Nanobody replacements against an Arthrobacter Hpt domain-containing protein

Target sequence, possibly one domain of the full protein: MQQPILDRAAFSRLVTNLGSFERAASAVSDFTFRLDERILLIEHTVDGSDDHAWRSAVQGLRTAAATAGAGRIAATAAMLLEPGARDAHTARGLIDQLRSDGRVFTLAHSALREELAFASELTSRRRP

Starting nanobody sequence: EVQLVESGGGLVQAGGSLRLSCVASGITLGDLPSAWYRQPPGNERDWVATISSKGTSYADSVKGRFTVSRDNAKNTLYLQMNSLEPEDTATYYCWDYLLRIWGQGTLVTVSS

Structure prediction before any mutation:
């Protein structure tokens, strides 16, 4: 069962925790801005000898993605933490998925922002 | 669990008033857009009113009679309905644009 690219409930909780939509949207922007950096760190550490550094990098991504509402990215990060996932072929496949989903999530969040901005206009809306 | 629960509906005579409530749980309404819709018997859901950070807006048929408001401390959306007419008879629903969910609805019947 595949997690959504953008978890609206998770984003709603972020709005609650930060006190406003604008603060939550800013936090998501920070997440997307740093996503490539996080993925590169996972790639760098997967080939290294420090299992703790690798697991820490993946857990950091998982937590940041879950907080930002990037549900599919968080799920893929969870798969990287499973026994045997550090295998070079398995890890590369999941890392490729992270990159692809990162691009899709960025677009999905932009679409959500546009939807909410449109709903906030003072013109009448007749269909949800 | 996330849900919206409408209440305050009932039977009222034309010219009367009712106040509907929609309590949100598991989500924060905050400054996000929220709306009231209504479904008259045998018809589609019609937009009634929206509240957002930019203010409020109303369908022409209810403008001047209905007021949408929000109490963020109680995480509750309100619809004050005055000068009710038989044409206002409907099940009233609240709608959350972020989660794209409806409440269960509350029935308002306006008798002549």
């Amino acid at each position: 069962m595949q997690q959504p690219i953008l978890d609206r409930a998770a984003f709603s909780r972020l709005v609650t925790n930060l006190g406003s939509f604008e603060r939550a949207a800013s936090a998501v922007s920070d997440f997307t801005f740093r996503l490539d950096e996080r993925i590169l760190l996972i790639e760098h550490t997967v080939d290294g000898s420090d299992d703790h550094a690798w697991r820490s990098a993946v857990q950091g991504l998982r937590t940041a993605a879950a907080t930002a509402g990037a549900g599919r990215i968080a799920a893929t990060a969870a798969m990287l933490l499973e026994p045997g996932a550090r295998d070079a072929h398995t890890a590369r496949g999941l890392i490729d998925q992270l990159r692809s989903d990162g691009r899709v999530f960025t677009l999905a969040h932009s679409a959500l922002r546009e939807e909410l901005a449109f709903a906030s206009e003072l013109t009448s809306r007749r269909r949800p | 669990e996330v849900q919206l629960v409408e209440s305050g509906g009932g039977l009222v005579q034309a010219g009367g008033s009712l106040r509907l409530s929609c309590v949100a749980s598991g989500i924060t309404l905050g400054d996000l857009p929220s709306a009231w819709y209504r479904q008259p018997p045998g018809n589609e859901r019609d937009w009634v009113a929206t509240i957002s950070s930019k203010g409020t807006s109303y369908a022409d048929s209810v403008k001047g009679r209905f007021t949408v408001s929000r109490d963020n401390a109680k995480n509750t959306l309100y619809l004050q309905m005055n000068s009710l007419e038989p044409e206002d008879t409907a099940t009233y629903y609240c709608w959350d644009y972020l989660l794209r969910i409806w409440g269960q609805g509350t029935l308002v019947t306006v008798s002549s």

The site comprised a helical surface, formed by target residues between Arg8 and Phe21 and between Leu112 and Ser120, and the C-terminal tail ending at Pro128. The nanobody's CDR1 and CDR3 lay against the helices, CDR2 met Ser120, and framework residues Tyr37 and Trp47 faced the tail. Numbering is sequential along each chain, not an antibody scheme.

All structures and binding outcomes here were computed, and none was tested by experiment. Each design was compared with the template, meaning the best design up to that point. Replaced residues are always the binder's, and their contact partners the target's.

The first design changed Pro33 to Leu in CDR1 and Leu98 to Ser in CDR3. Pro33 had rested on Leu116 and Ala119, while Leu98 lay against Phe11, Ser12 and Leu112 and hydrogen-bonded to Arg8 through its backbone. Predicted affinity fell sharply, and no reliable pose emerged. Both replacements disturbed hydrophobic contacts with the helices, so either could have been responsible.

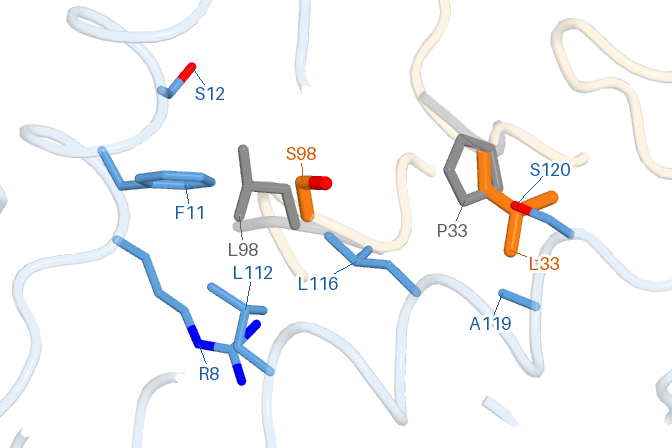
Leu98 to Ser and Pro33 to Leu overlaid on the template's pose near Phe11, Leu112 and Leu116, with old side chains gray, new ones orange and target residues blue. In every panel, a dashed line is a polar contact in that particular model; the description keeps to bonds found in a majority of the models.

Next came Tyr58 to Asp in CDR2 and Tyr97 to Asn in CDR3. Tyr58 had no consistent partner; Tyr97 touched Ala119 and made a backbone hydrogen bond to Arg8. Predicted affinity rose, and this became the template. Asn97 kept both contacts, Asp58 grazed Thr123 and Ser124, and binder Thr50 gained a hydrogen bond to Arg126. The ring at 97 appeared dispensable, and an acidic residue may suit the arginine-rich tail.

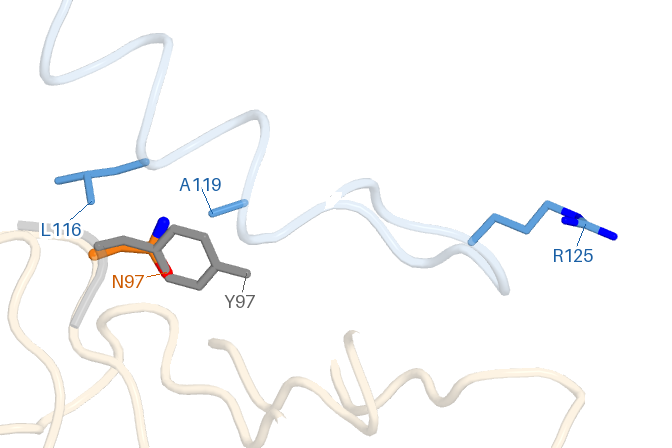
Tyr97 to Asn, with target Leu116, Ala119 and Arg125.

Pro33 to Gly was paired with Asn97 to Val, altering two residues that touched Ala119. By the model, this design was far less likely to bind, and it could not be placed with confidence. Glycine may have loosened CDR1 while giving up the contact with Leu116, though valine could also have contributed.

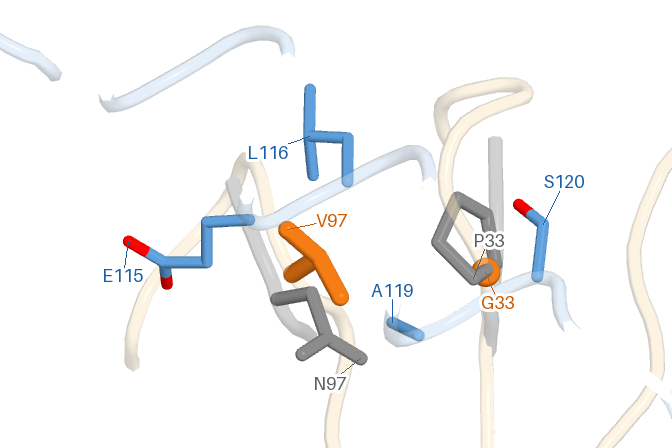
Asn97 to Val and Pro33 to Gly overlaid on the template's pose, with target Leu116 and Ala119.

Leu32 to Tyr changed the CDR1 residue lying against Phe21, and Leu98 to Thr changed the one against Phe11 and Leu112. The pair was expected to reduce affinity greatly, and the pose was uncertain. Threonine is shorter and more polar than leucine, and tyrosine bulkier, so either might have fitted these nonpolar surfaces poorly.

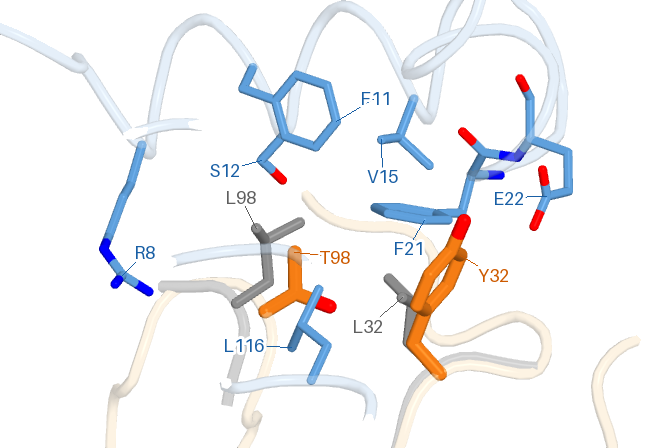
Leu98 to Thr and Leu32 to Tyr overlaid on the template's pose, with target Phe11, Val15 and Phe21.

The next replacements were Ile27 to Gln in CDR1 and Ser57 to Val in CDR2. Ile27 only brushed Ser12, whereas Ser57 touched Leu122 and Thr123 and hydrogen-bonded to the Thr123 backbone. Predicted affinity dropped steeply, leaving no dependable pose. Losing the serine hydroxyl was a plausible cause, although glutamine might have unsettled CDR1.

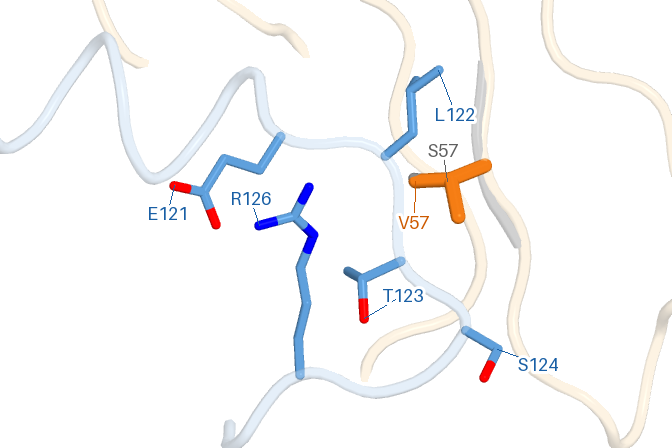
Ser57 to Val overlaid on the template's pose, with target Leu122 and Thr123.

Another design combined Ser52 to Ile and Gly55 to Leu in CDR2 with Asn97 to Gln. Ser52 had hydrogen-bonded to the Ser120 backbone, Gly55 skimmed Leu122, and Asn97 contacted Arg8 and Ala119. The model rated binding much less likely and found no convincing arrangement. The larger side chains may have crowded CDR2, and isoleucine had no hydroxyl to offer Ser120.

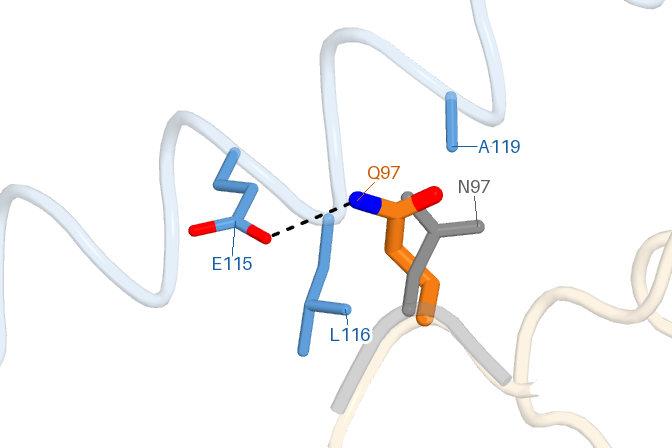
Asn97 to Gln, with target Glu115, Leu116 and Ala119.

Gly30 to Asn and Ser34 to Gln in CDR1 came with Thr50 to Gln in CDR2. Of the old residues, only Thr50 had a regular contact, its hydrogen bond to Arg126. These replacements were expected to enhance affinity, and all three entered the template. Gln50 kept that bond and added others to the backbone of Ala119 and Glu121, suggesting that its longer amide reached exposed backbone where the helix ends. Asn30 met Val15, Gln34 found no lasting partner, and binder Leu98 gained Leu116. Binder Ser57 lost Leu122, and Asn97 its bond to Arg8.

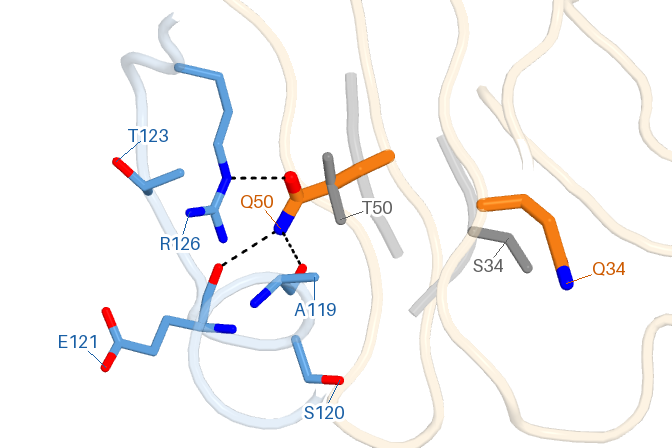
Thr50 to Gln and Ser34 to Gln, with target Ala119, Glu121 and Arg126.

Ile27 to Leu, Asn30 to Met and Gln50 to Trp followed, altering a faint contact with Ser12, the contact with Val15 and the new hydrogen bonds, respectively. Predicted affinity fell a long way. Leu27 still brushed Ser12, Met30 touched Gly19, and Trp50 lay on Ala119 and Leu122 without glutamine's bonds. Binder Thr28 also lost its bond to Thr16. The added packing apparently could not make up for the polar contacts.

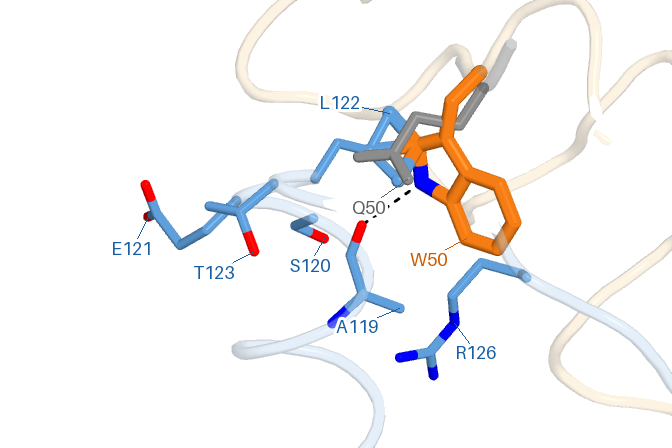
Gln50 to Trp, with target Ala119, Leu122 and Arg126.

Thr28 to Leu in CDR1 accompanied Asn30 to Ile and, in CDR3, Leu99 to Trp. Thr28 had hydrogen-bonded to Thr16, Asn30 touched Val15, and Leu99 covered Arg8 and Ala9. Binding became far less likely, by the model. Leu28 merely grazed Ser12 and Thr16, Ile30 met Thr16, and Trp99 reached nothing new. Binder Leu98 lost Phe11, and Gln50 and Ser57 each lost a hydrogen bond, perhaps because the added bulk shifted the nanobody.

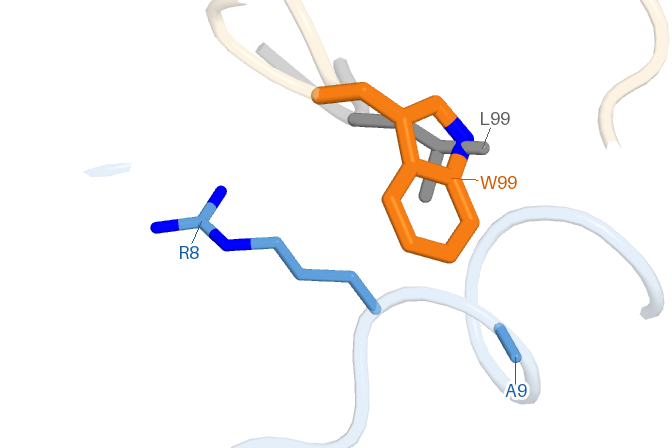
Leu99 to Trp, with target Arg8 and Ala9.

Ile27 to Leu returned alongside Asp31 to Gly, also in CDR1. Ile27 had skimmed Ser12, and Asp31 hydrogen-bonded to the Phe21 backbone. Predicted affinity rose, making this the template. Leu27 lightly touched Ser12 and Thr16, and Gly31 only grazed Phe21. Farther away, binder Tyr37 gained packing and a hydrogen bond to the backbone of Arg127. The local contacts did not explain the gain; a more flexible CDR1 may have let the nanobody settle differently.

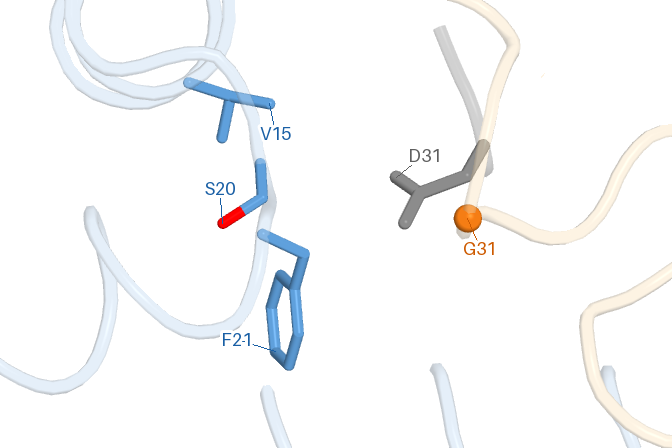
Asp31 to Gly, with target Val15, Ser20 and Phe21.

Gln50 to Thr and Ser57 to Arg changed the residues hydrogen-bonded to Ala119, Glu121 and Arg126, and to Thr123, respectively. The model expected reduced affinity. Thr50 scarcely reached Ala119, and Arg57 lay on Leu122 and Thr123 without a hydrogen bond. Binder Lys54 gained a salt bridge to Glu121, which seemingly did not offset the lost bonds.

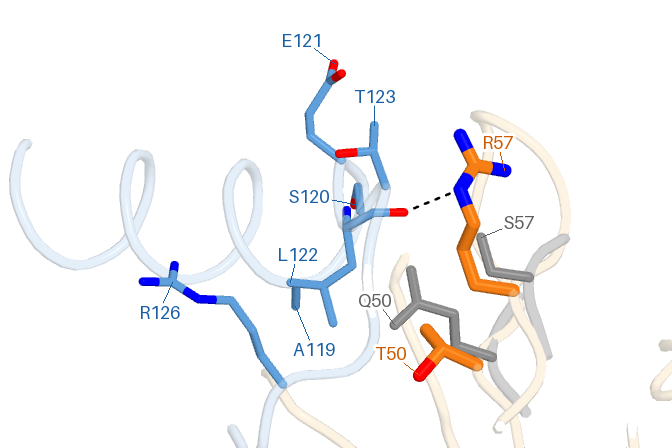
Gln50 to Thr and Ser57 to Arg, with target Ala119, Leu122 and Thr123.

Gln50 to Lys was then combined with Leu98 to Ile and Arg100 to Tyr in CDR3. Gln50 bonded to the helix end and tail, Leu98 covered the hydrophobic patch around Phe11, and Arg100 formed a salt bridge with Glu115 while lying close to the like-charged Arg8. Predicted affinity fell heavily, with no trustworthy pose. A positive charge near Arg126, altered branching at 98 or the missing salt bridge could each have mattered.

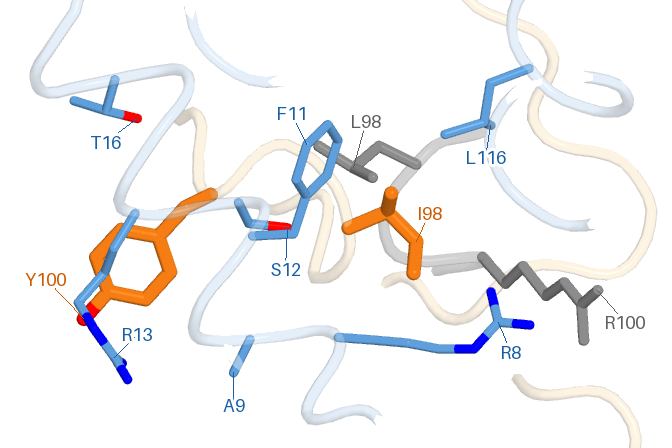
Leu98 to Ile and Arg100 to Tyr, with target Arg8, Phe11 and Leu116.

Another design carried Gln50 to Thr, Lys54 to Arg and Ser57 to Lys, all in CDR2. Lys54 had rested on Ser120, while the other two supplied hydrogen bonds along the tail. This design was less likely to bind, by the model. Arg54 kept Ser120, but Thr50 only brushed Ala119, Lys57 touched just Leu122, and binder Trp47 lost Thr123 and Ser124. A looser hold on the tail was again the probable reason.

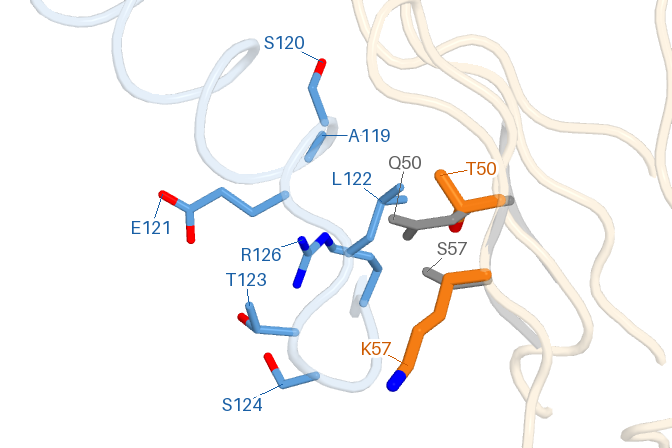
Gln50 to Thr and Ser57 to Lys, with target Ala119, Leu122 and Thr123.

Leu32 to His and Lys54 to Met replaced the partners of Phe21 and Ser120. A large fall in predicted affinity followed. His32 left Phe21 and only grazed Leu116, Met54 skimmed Ser120 and Glu121, and binder Tyr37 lost Arg127. The more polar histidine probably suited the Phe21 ring poorly, but its effect was not isolated.

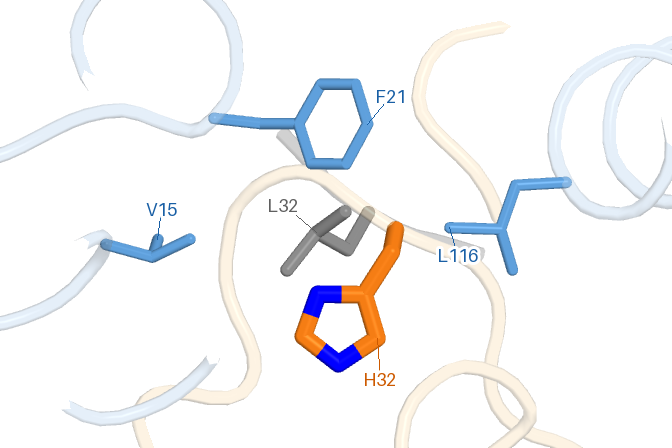
Leu32 to His, with target Val15, Phe21 and Leu116.

Thr28 to Leu was tried again, with Leu99 to Phe. Thr28 had bonded to Thr16, and Leu99 lay over Arg8, Ala9 and Ser12. The replacements were expected to reduce affinity substantially. Leu28 made only glancing contacts, and Phe99 kept Arg8 and Ala9 but not Ser12. Both designs with Leu28 also had an aromatic residue at 99, so the missing hydroxyl and the added ring remained equally possible causes.

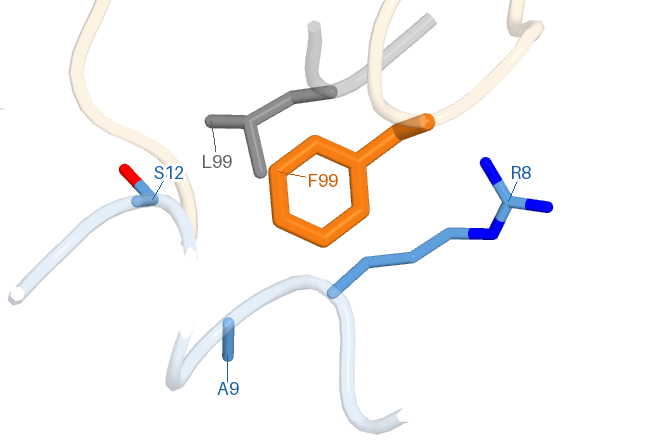
Leu99 to Phe, with target Arg8, Ala9 and Ser12.

Leu32 to Ile and Asp58 to Met altered the packing on Phe21 and the light contact with Thr123 and Ser124. Predicted affinity fell. Ile32 still met Phe21, but Met58 had no stable partner, and binder Leu98 lost Leu116 while Tyr37 lost its packing on Arg127. Either the changed branching or the missing negative charge may have disturbed the fit.

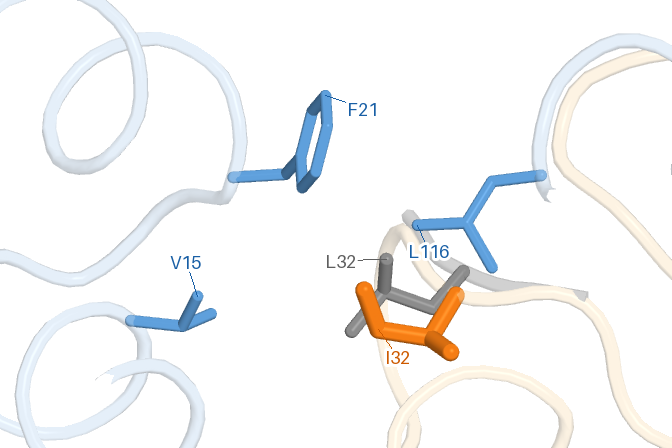
Leu32 to Ile, with target Val15, Phe21 and Leu116.

Ser57 to Pro and Asp58 to Tyr changed the neighbors that bonded to Thr123 and brushed Ser124, respectively. The model judged binding less likely. Pro57 touched Leu122, Tyr58 again made no consistent contact, and binder Gln50 lost its bond to Glu121. Proline cannot donate a hydrogen bond, which may have loosened the tail.

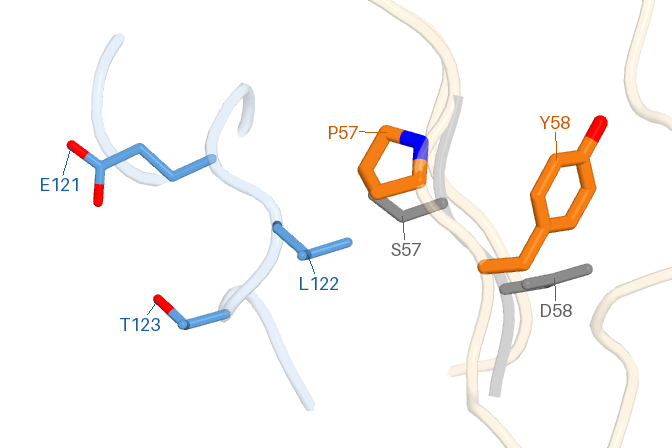
Ser57 to Pro and Asp58 to Tyr, with target Glu121, Leu122 and Thr123.

Leu32 to Pro, Lys54 to Ser and Leu98 to Tyr replaced the residues lying on Phe21, Ser120 and the Phe11 patch, respectively. Predicted affinity fell markedly, and no credible pose was found. Proline may have bent CDR1, and tyrosine may have been too large for the patch.

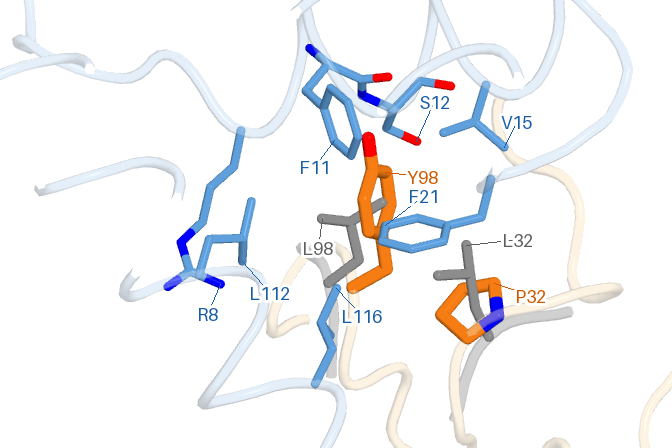
Leu98 to Tyr and Leu32 to Pro overlaid on the template's pose, with target Phe11, Phe21 and Leu112.

The best design overall was the template that introduced Gly31. It carried Leu27, Asn30, Gly31, Gln34, Gln50, Asp58 and Asn97, had a confidently modelled interface, and was predicted to bind far better than the start.

Final sequence: EVQLVESGGGLVQAGGSLRLSCVASGLTLNGLPQAWYRQPPGNERDWVAQISSKGTSDADSVKGRFTVSRDNAKNTLYLQMNSLEPEDTATYYCWDNLLRIWGQGTLVTVSS

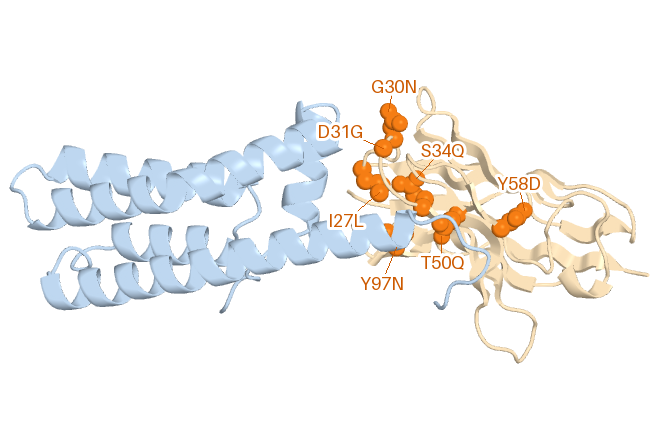
The final complex, with the target pale blue, the binder pale orange and side chains that differ from the start as orange spheres.

On the helices, the predictions favored compact hydrophobic side chains: binder Leu98 against Phe11, Leu112 and Leu116, Leu32 against Phe21, Pro33 against Leu116 and Ala119, and Leu99 over Arg8, Ala9 and Ser12. Around these, binder Thr28 hydrogen-bonded to Thr16, Arg100 paired with Glu115, and the backbone at 97 and 98 bonded to Arg8.

At the helix end and tail, they favored neutral hydrogen-bonding side chains aimed largely at target backbone: binder Gln50 for Ala119, Glu121 and the nearby Arg126, Ser52 for Ser120, and Ser57 for Thr123. Asp58 was preferred beside them, and framework Tyr37 and Trp47 supported the rest of the tail.

The predictions argued against replacing Leu98, Leu32 or Pro33, putting aromatic rings at 99, removing the hydroxyls at 28, 52 or 57, and placing bulky or basic residues at 50 or 57. Every design changed several residues at once, so these preferences remain inferences from combinations.